The target was the small ribosomal subunit protein bS20 from a Magnetococcales bacterium. The site lay mainly on its helices and extended to the short tail at its C-terminus.

Target sequence: MATHQQAKKRIRQTARITERNRAARSTMRSSIKALETAIEAGDKDKIGQTFTTAMANLHKAASKGLIKKETASRKISRLSARVKGLSA

The binder was a nanobody (VHH), which started as: QVQLVESGGGLVQPGGSLRLSCAASGFPLSMYTVGWYRQAPGKQRELVARFYLDVFAAYADSVKGRFTISGDNAKNTVYLQMNSLKPEDTAVYYCNAREPRYTPSDVGDDYWGQGTQVTVSS

Predicted complex (target, then binder):
Amino acid sequence: MATHQQAKKRIRQTARITERNRAARSTMRSSIKALETAIEAGDKDKIGQTFTTAMANLHKAASKGLIKKETASRKISRLSARVKGLSA
Amino acid sequence: QVQLVESGGGLVQPGGSLRLSCAASGFPLSMYTVGWYRQAPGKQRELVARFYLDVFAAYADSVKGRFTISGDNAKNTVYLQMNSLKPEDTAVYYCNAREPRYTPSDVGDDYWGQGTQVTVSS
């Protein structure tokens, strides 16, 4: 049985990790939305910049366990194919 | 140690073709934004083409339809196919590799090659 002081420390650490993970997921989702917005606008420089950012965040999230590797792979593949079709 | 080496430059007649290569050691180019830039005598270095993560290509208006960027991950190399060359394409061509960003405000590291001369002349 953990001591009262050990239980309090564990609660504080869990709160910090939970907020860090929420922020990381929010950054990832924002980067994907930025790419989608750039695609809809047809802005090729923005598409390239936002694509690299979205891919980096998806890989990072998968490596940290914030999303399943299979989920990340499917999204990476779908976004990559969509963006590849827009090259000119 | 990270290095980029350009090759494939040379002398060619107007209307001719060349293929430039940018080979990397020390890091996988497919994880980077690769850019081709050129600098003519007395002019500022200008962007020619970008290749984002071996997937998406964008071109300067002056080369659109004539130049094609592509990659070969097995050789860790990015190519610039230059067709219908004109005298105004004469320049030293540089390869650049830039790290991806996680937020819009991030600054990634840049790596540059030493350049390869392209001369388009009769």
């Amino acid at each position: 049985m953990a001591t009262h002081q050990q239980a309090k420390k564990r609660i504080r650490q869990t709160a910090r990790i939970t907020e860090r993970n929420r922020a990381a997921r929010s950054t990832m989702r924002s980067s994907i939305k930025a790419l989608e917005t750039a695609i809809e606008a047809g802005d090729k420089d923005k598409i390239g910049q936002t694509f690299t950012t979205a891919m980096a965040n998806l890989h990072k999230a998968a490596s940290k366990g914030l999303i399943k590797k299979e989920t990340a792979s499917r999204k990476i593949s779908r976004l990559s194919a969509r963006v590849k079709g827009l090259s000119a | 140690q990270v290095q980029l080496v350009e090759s494939g430059g040379g002398l060619v007649q107007p209307g001719g073709s060349l293929r430039l290569s940018c080979a990397a050691s020390g890091f996988p180019l497919s994880m980077y934004t690769v850019g081709w830039y050129r600098q003519a005598p007395g002019k500022q270095r200008e962007l020619v083409a970008r290749f984002y993560l071996d997937v998406f290509a964008a071109y300067a208006d002056s080369v659109k339809g004539r130049f094609t960027i592509s990659g070969d991950n097995a050789k860790n190399t990015v190519y610039l196919q230059m067709n219908s060359l004109k005298p105004e394409d004469t320049a030293v061509y540089y390869c650049n590799a830039r790290e991806p960003r996680y937020t819009p405000s991030d600054v990634g590291d840049d790596y540059w090659g030493q350049g390869t001369q392209v001369t388009v002349s009769s």

Positions are numbered sequentially along each chain, not by an antibody scheme. All structures and binding outcomes here were computed rather than measured. Each variant was made from, and compared with, the best design so far, called the incumbent.

## Variant 1: positions 55 and 58

Introducing V to L at position 55 and A to G at position 58, both in CDR2, gave a large decline in predicted binding. Binder V55 had rested against target F51, S80 and K84, while A58 grazed target D45. The variant could not be placed reliably on the target. Leucine may have crowded its neighbors, or glycine loosened the loop, but the effects could not be separated.

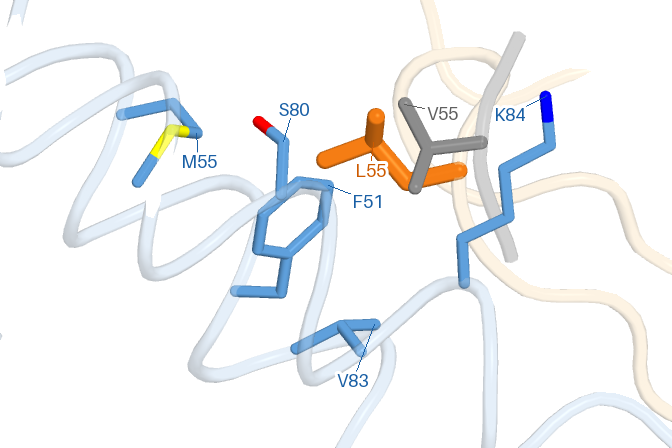
V to L at position 55 is overlaid on the incumbent's pose, with the old side chain gray, the new one orange and target residues, including F51, S80 and K84, blue. These views use one predicted model apiece and draw its polar contacts as dashes; the description keeps to bonds found in a majority of the models.

## Variant 2: position 58

A to M at position 58 left predicted affinity about level, so the incumbent stayed. The longer side chain reached target K44 and D45, and binder V55 gained a backbone hydrogen bond to target S87. Extra contacts alone did not make a better design.

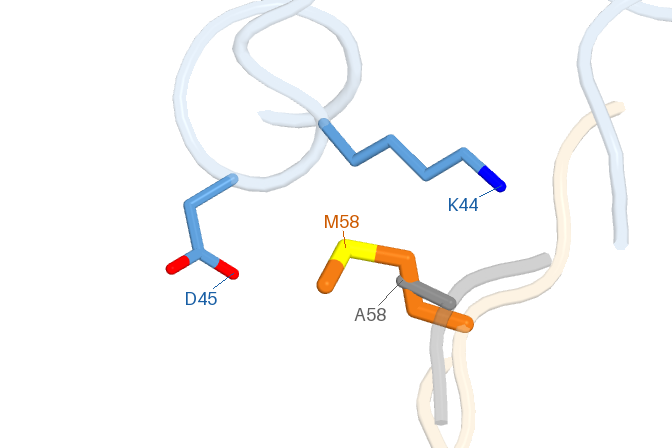
A to M at position 58 is shown with target K44 and D45.

## Variant 3: position 52

Carrying Y to K at position 52 in CDR2, the binder was predicted to attach far less firmly. The tyrosine had covered target G48 and T52; with lysine, no dependable pose emerged. Glycine leaves a helix surface exposed, which probably suited a flat ring better than a flexible, charged chain.

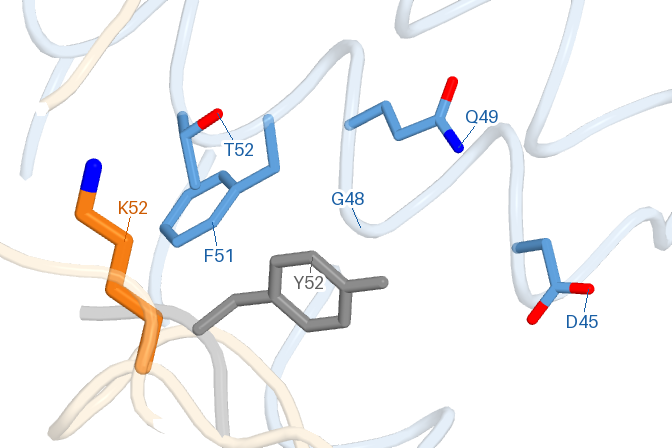
Y to K at position 52 is overlaid on the incumbent's pose near target G48 and T52.

## Variant 4: position 53

For L to V at position 53 in CDR2, predicted affinity declined steeply. Leucine had nestled against target F51, T52 and M55, and the variant's placement was uncertain. Valine is also hydrophobic, but may have been too short for this largely nonpolar patch.

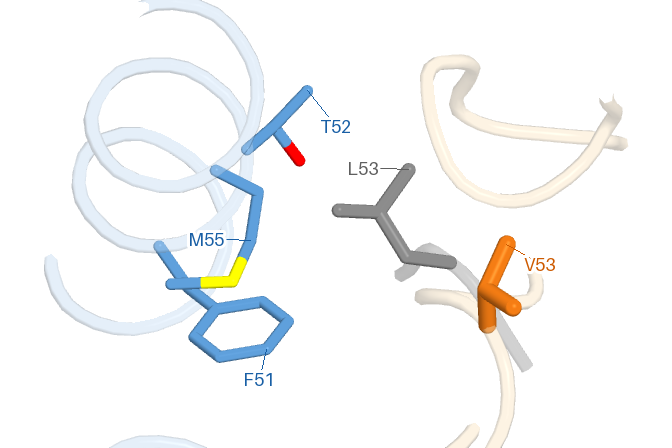
L to V at position 53 is shown with target F51, T52 and M55.

## Variant 5: positions 33 and 56

The modelled effect of T to Y at position 33 (CDR1) with F to V at position 56 (CDR2) was strongly detrimental. Binder T33 had only brushed target T52, whereas F56 had sat among target K44, I47, G48, V83, L86 and S87. No convincing complex was found. Emptying that pocket was a plausible cause, as was added bulk at position 33.

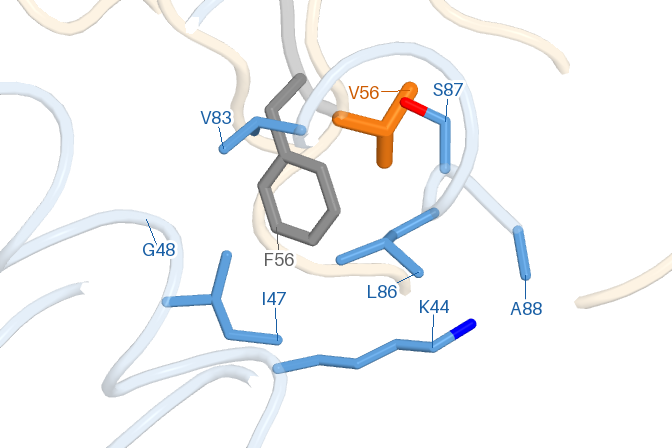
F to V at position 56 is overlaid on the incumbent's pose near target I47, V83 and L86.

## Variant 6: positions 52 and 59

With Y to L at position 52 and Y to S at position 59, both in CDR2, the variant was predicted to bind much less strongly than the incumbent. The first ring had lain on target G48 and T52, the second on target A88. Without a trustworthy pose, either loss of aromatic surface remained a possible explanation.

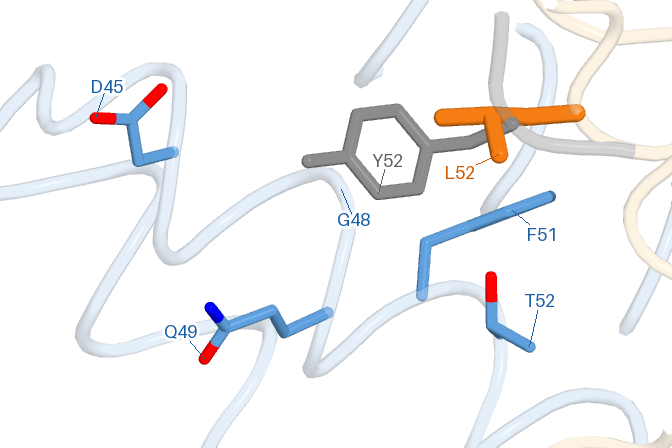
Y to L at position 52 is shown with target G48, F51 and T52.

## Variant 7: position 101

Introducing R to Q at position 101 in CDR3 improved predicted binding, and this variant became the incumbent. Arginine had made a backbone hydrogen bond to target T53, whereas glutamine only skimmed target T52, T53 and A56. Binder V55 also gained contact with target V83. These changes did not clearly explain the gain, though shedding a positive charge may have helped against a target rich in lysine and arginine.

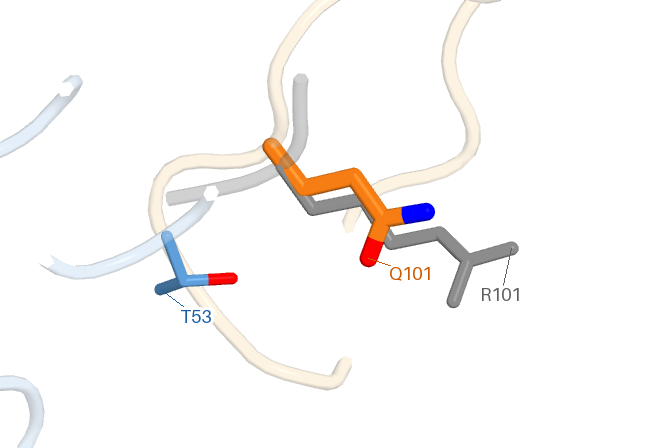
R to Q at position 101 is shown with target T53.

## Variant 8: position 54

D to M at position 54 in CDR2 brought a predicted affinity gain and was carried forward. Neither residue touched the target consistently, so the contacts offered no explanation. An indirect effect on the loop bearing binder L53, V55 and F56 was possible.

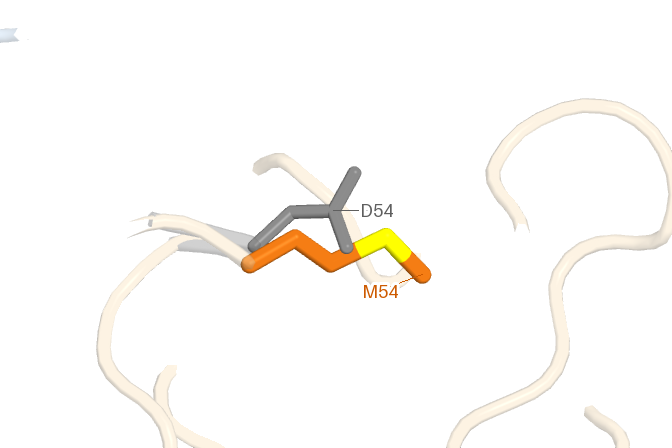
D to M at position 54 is shown with no target residue near enough to draw.

## Variant 9: position 102

Carrying Y to F at position 102 in CDR3, the binder was expected to attach about as firmly, and tyrosine was retained. Both residues lay against target A56, N57 and K60, with a backbone hydrogen bond to N57. Binder Y52 also regained a contact with target T52 that had lapsed in the incumbent. The hydroxyl at position 102 appeared dispensable.

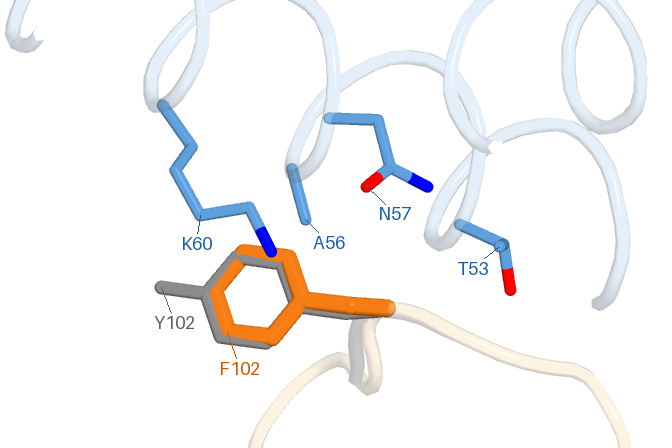
Y to F at position 102 is shown with target A56, N57 and K60.

## Variant 10: position 52

For Y to Q at position 52, computed affinity fell sharply. The incumbent's ring had covered target G48, and the variant found no reliable placement. Since glutamine is neutral, lysine's earlier loss was probably not due to charge alone.

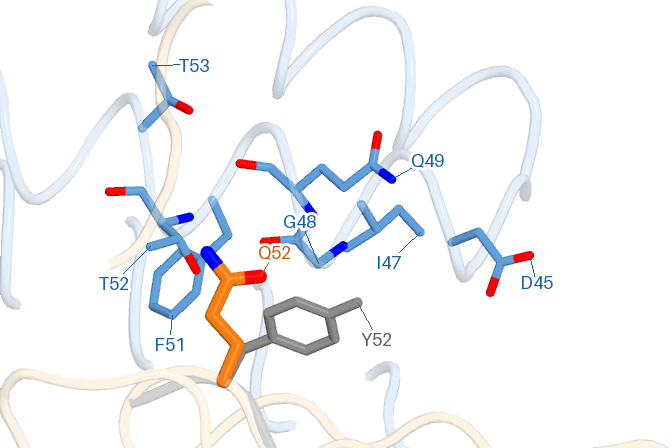
Y to Q at position 52 is overlaid on the incumbent's pose near target G48 and T52.

## Variant 11: positions 52 and 56

The predicted effect of Y to V at position 52 with F to N at position 56 was severely detrimental. One mutation removed the ring over target G48, and the other the ring beside target I47, V83 and L86. The pose became uncertain, probably because the smaller side chains could not replace that packing.

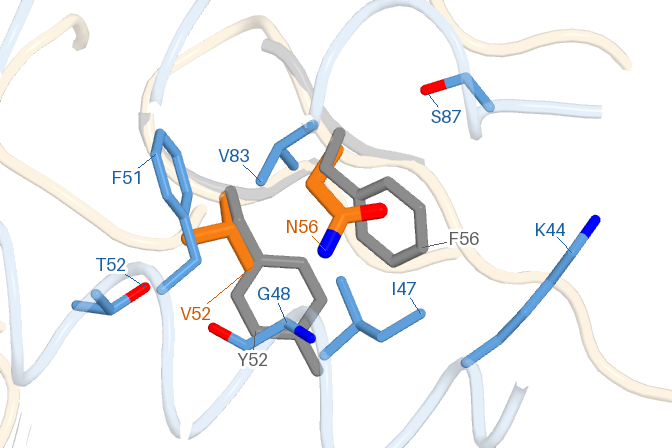
Y to V at position 52 and F to N at position 56 are overlaid on the incumbent's pose near target I47, G48 and V83.

## Variant 12: positions 58 and 59

With A to L at position 58 and Y to H at position 59, the variant was predicted to bind more strongly than the incumbent, and replaced it. The old residues had made only glancing contact with target D45 and A88, respectively. Leucine now leaned on target K44. Histidine packed against target A88 and hydrogen-bonded to its backbone through both side chain and main chain, while binder A57 added a backbone-to-backbone bond to the same residue. Securing the target's tail plausibly helped, but neither mutation could be credited alone.

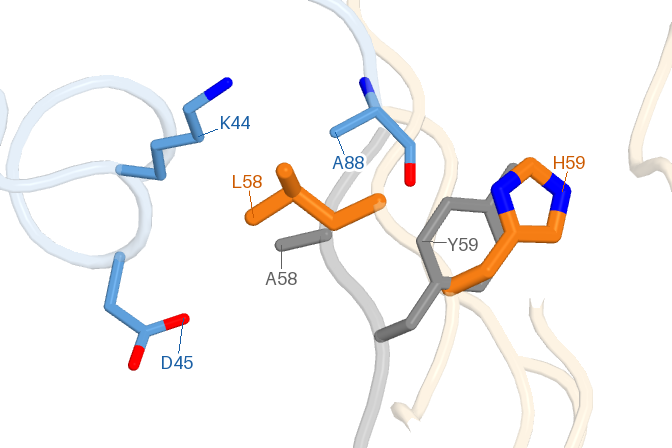
A to L at position 58 and Y to H at position 59 are shown with target K44, D45 and A88.

## Variant 13: positions 52 and 103

Introducing Y to Q at position 52 with T to S at position 103 (CDR3) gave a large decline in predicted binding. Binder Y52 had rested on target G48 and T52, while T103 had scarcely reached target T27. The variant had no credible pose. Glutamine alone had done similar damage, making it the likelier cause.

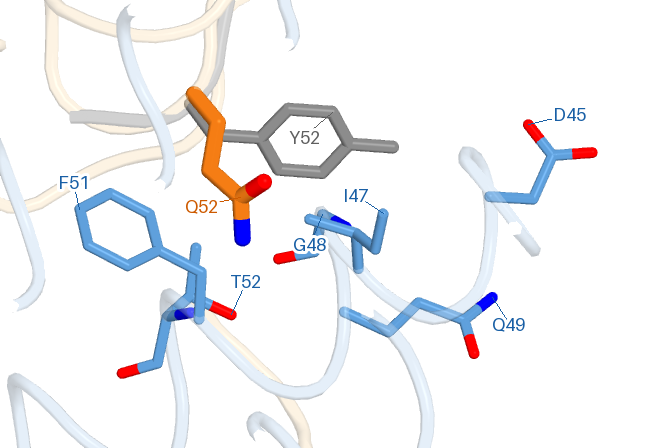
Y to Q at position 52 is overlaid on the incumbent's pose near target G48, F51 and T52.

## Variant 14: positions 56 and 58

F to E at position 56 with L to Y at position 58 brought a heavy predicted affinity loss. Phenylalanine had filled the pocket by target I47, V83 and L86, and leucine had met target K44. The new contacts could not be modelled reliably. Burying a charge among nonpolar groups is costly, which pointed to glutamate, although the tyrosine may have contributed.

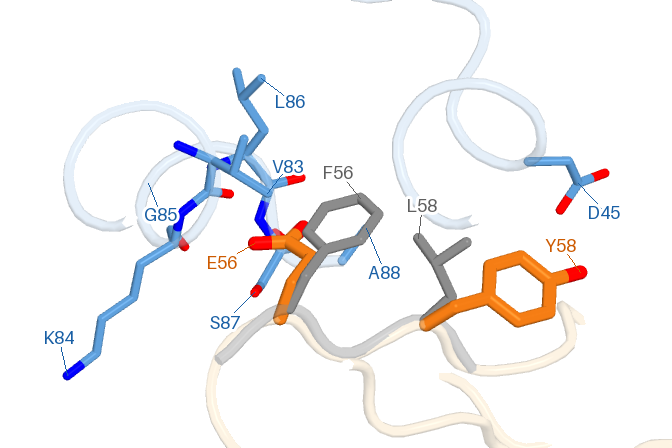
F to E at position 56 and L to Y at position 58 are overlaid on the incumbent's pose near target D45, V83 and L86.

## Variant 15: position 52

Carrying Y to T at position 52, the binder was predicted to attach less firmly. Packing against target G48 and T52 gave way to light contact with those residues and target F51. Binder R50 formed a new salt bridge with target D45, perhaps explaining why the loss was milder than with lysine or glutamine.

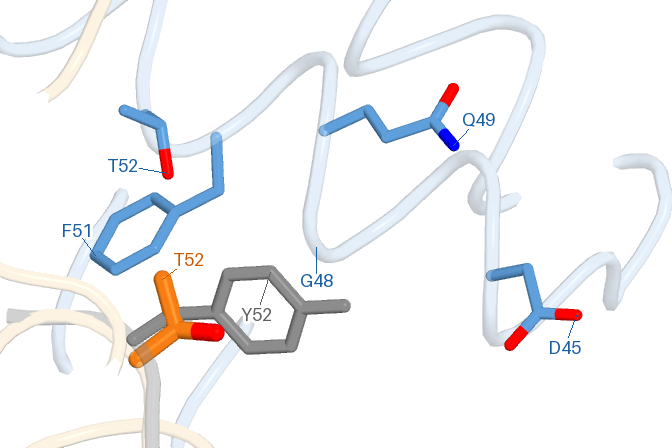
Y to T at position 52 is shown with target D45, G48, F51 and T52.

## Variant 16: position 56

For F to T at position 56, predicted affinity declined greatly. The ring had spanned the target from K44, I47 and G48 to V83, L86 and S87, and threonine yielded no dependable pose. This single mutation isolated the position, suggesting that the pocket needed a large hydrophobic group.

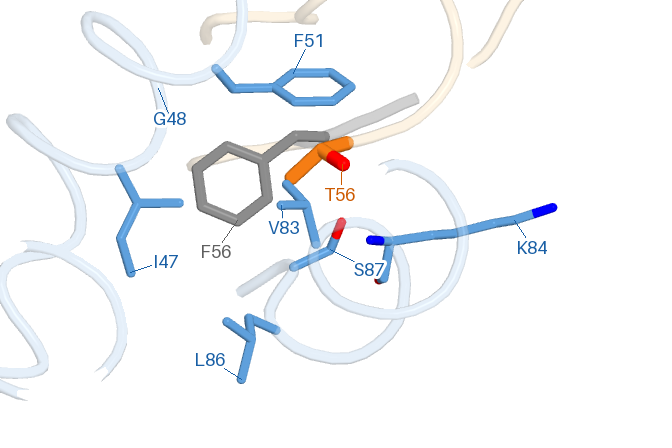
F to T at position 56 is overlaid on the incumbent's pose near target I47, V83 and L86.

## Variant 17: positions 56 and 59

The computed effect of F to Q at position 56 with H to P at position 59 was highly detrimental. Glutamine hydrogen-bonded to the backbone of target K44 but, of the ring's packing partners, kept only V83. Proline lost histidine's hold on target A88, and binder A57 lost its bonds to target S87 and A88. Proline lacks a backbone NH, so it may have released the tail while glutamine underfilled the pocket.

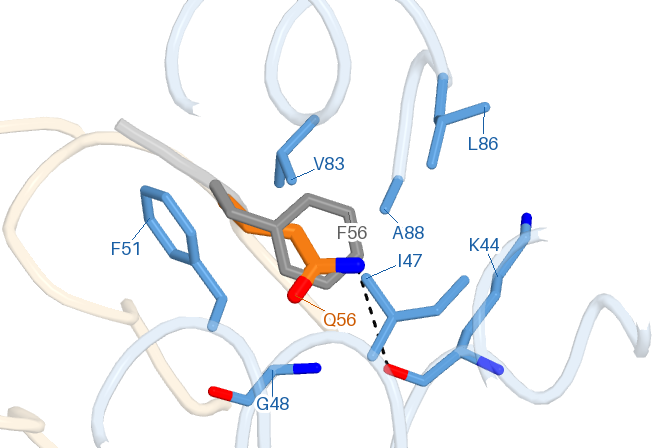
F to Q at position 56 is shown with target K44, I47 and V83.

## Variant 18: positions 33 and 58

With T to V at position 33 and L to V at position 58, the variant was predicted to bind less strongly than the incumbent. Binder V33 pressed on target T52, which threonine had only brushed. However, V58 merely grazed target K44 and D45, and binder H59 lost its backbone-to-backbone bond with target A88. Losing leucine's reach to K44 may have outweighed the new contact, though neither mutation was tested alone.

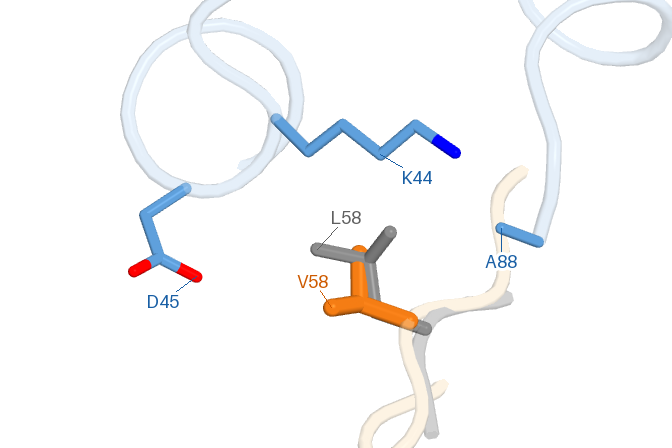
L to V at position 58 is shown with target K44, D45 and A88.

## The final design

The best design was variant 12, which was predicted to bind far better than the start. It combined R to Q at position 101, D to M at position 54, A to L at position 58 and Y to H at position 59.

Final sequence: QVQLVESGGGLVQPGGSLRLSCAASGFPLSMYTVGWYRQAPGKQRELVARFYLMVFALHADSVKGRFTISGDNAKNTVYLQMNSLKPEDTAVYYCNAREPQYTPSDVGDDYWGQGTQVTVSS

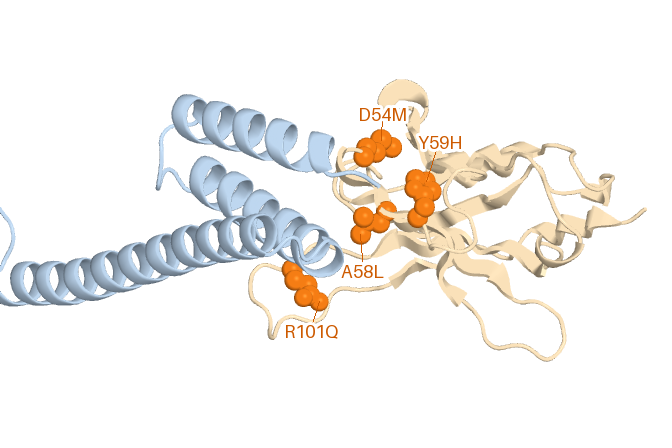
The final complex is shown with the target pale blue, the binder pale orange and the side chains that differ from the start as orange spheres.

The predictions favored an interface carried by the binder's CDR2: an aromatic Y52 over target G48 and T52, the hydrophobic reach of L53 toward target F51 and M55, and a large nonpolar F56 beside target I47, V83 and L86. They favored binder L58 and H59 as a pair, with leucine against target K44 and histidine joining binder A57 in hydrogen-bonding the target's tail.

Elsewhere in the binder, either tyrosine or phenylalanine served at position 102, while uncharged Q101 and M54 were preferred to the original charged residues, for reasons the contacts left open. The changes to avoid were shortening L53 and, most consistently, replacing the rings at positions 52 and 56 with small, polar or charged side chains.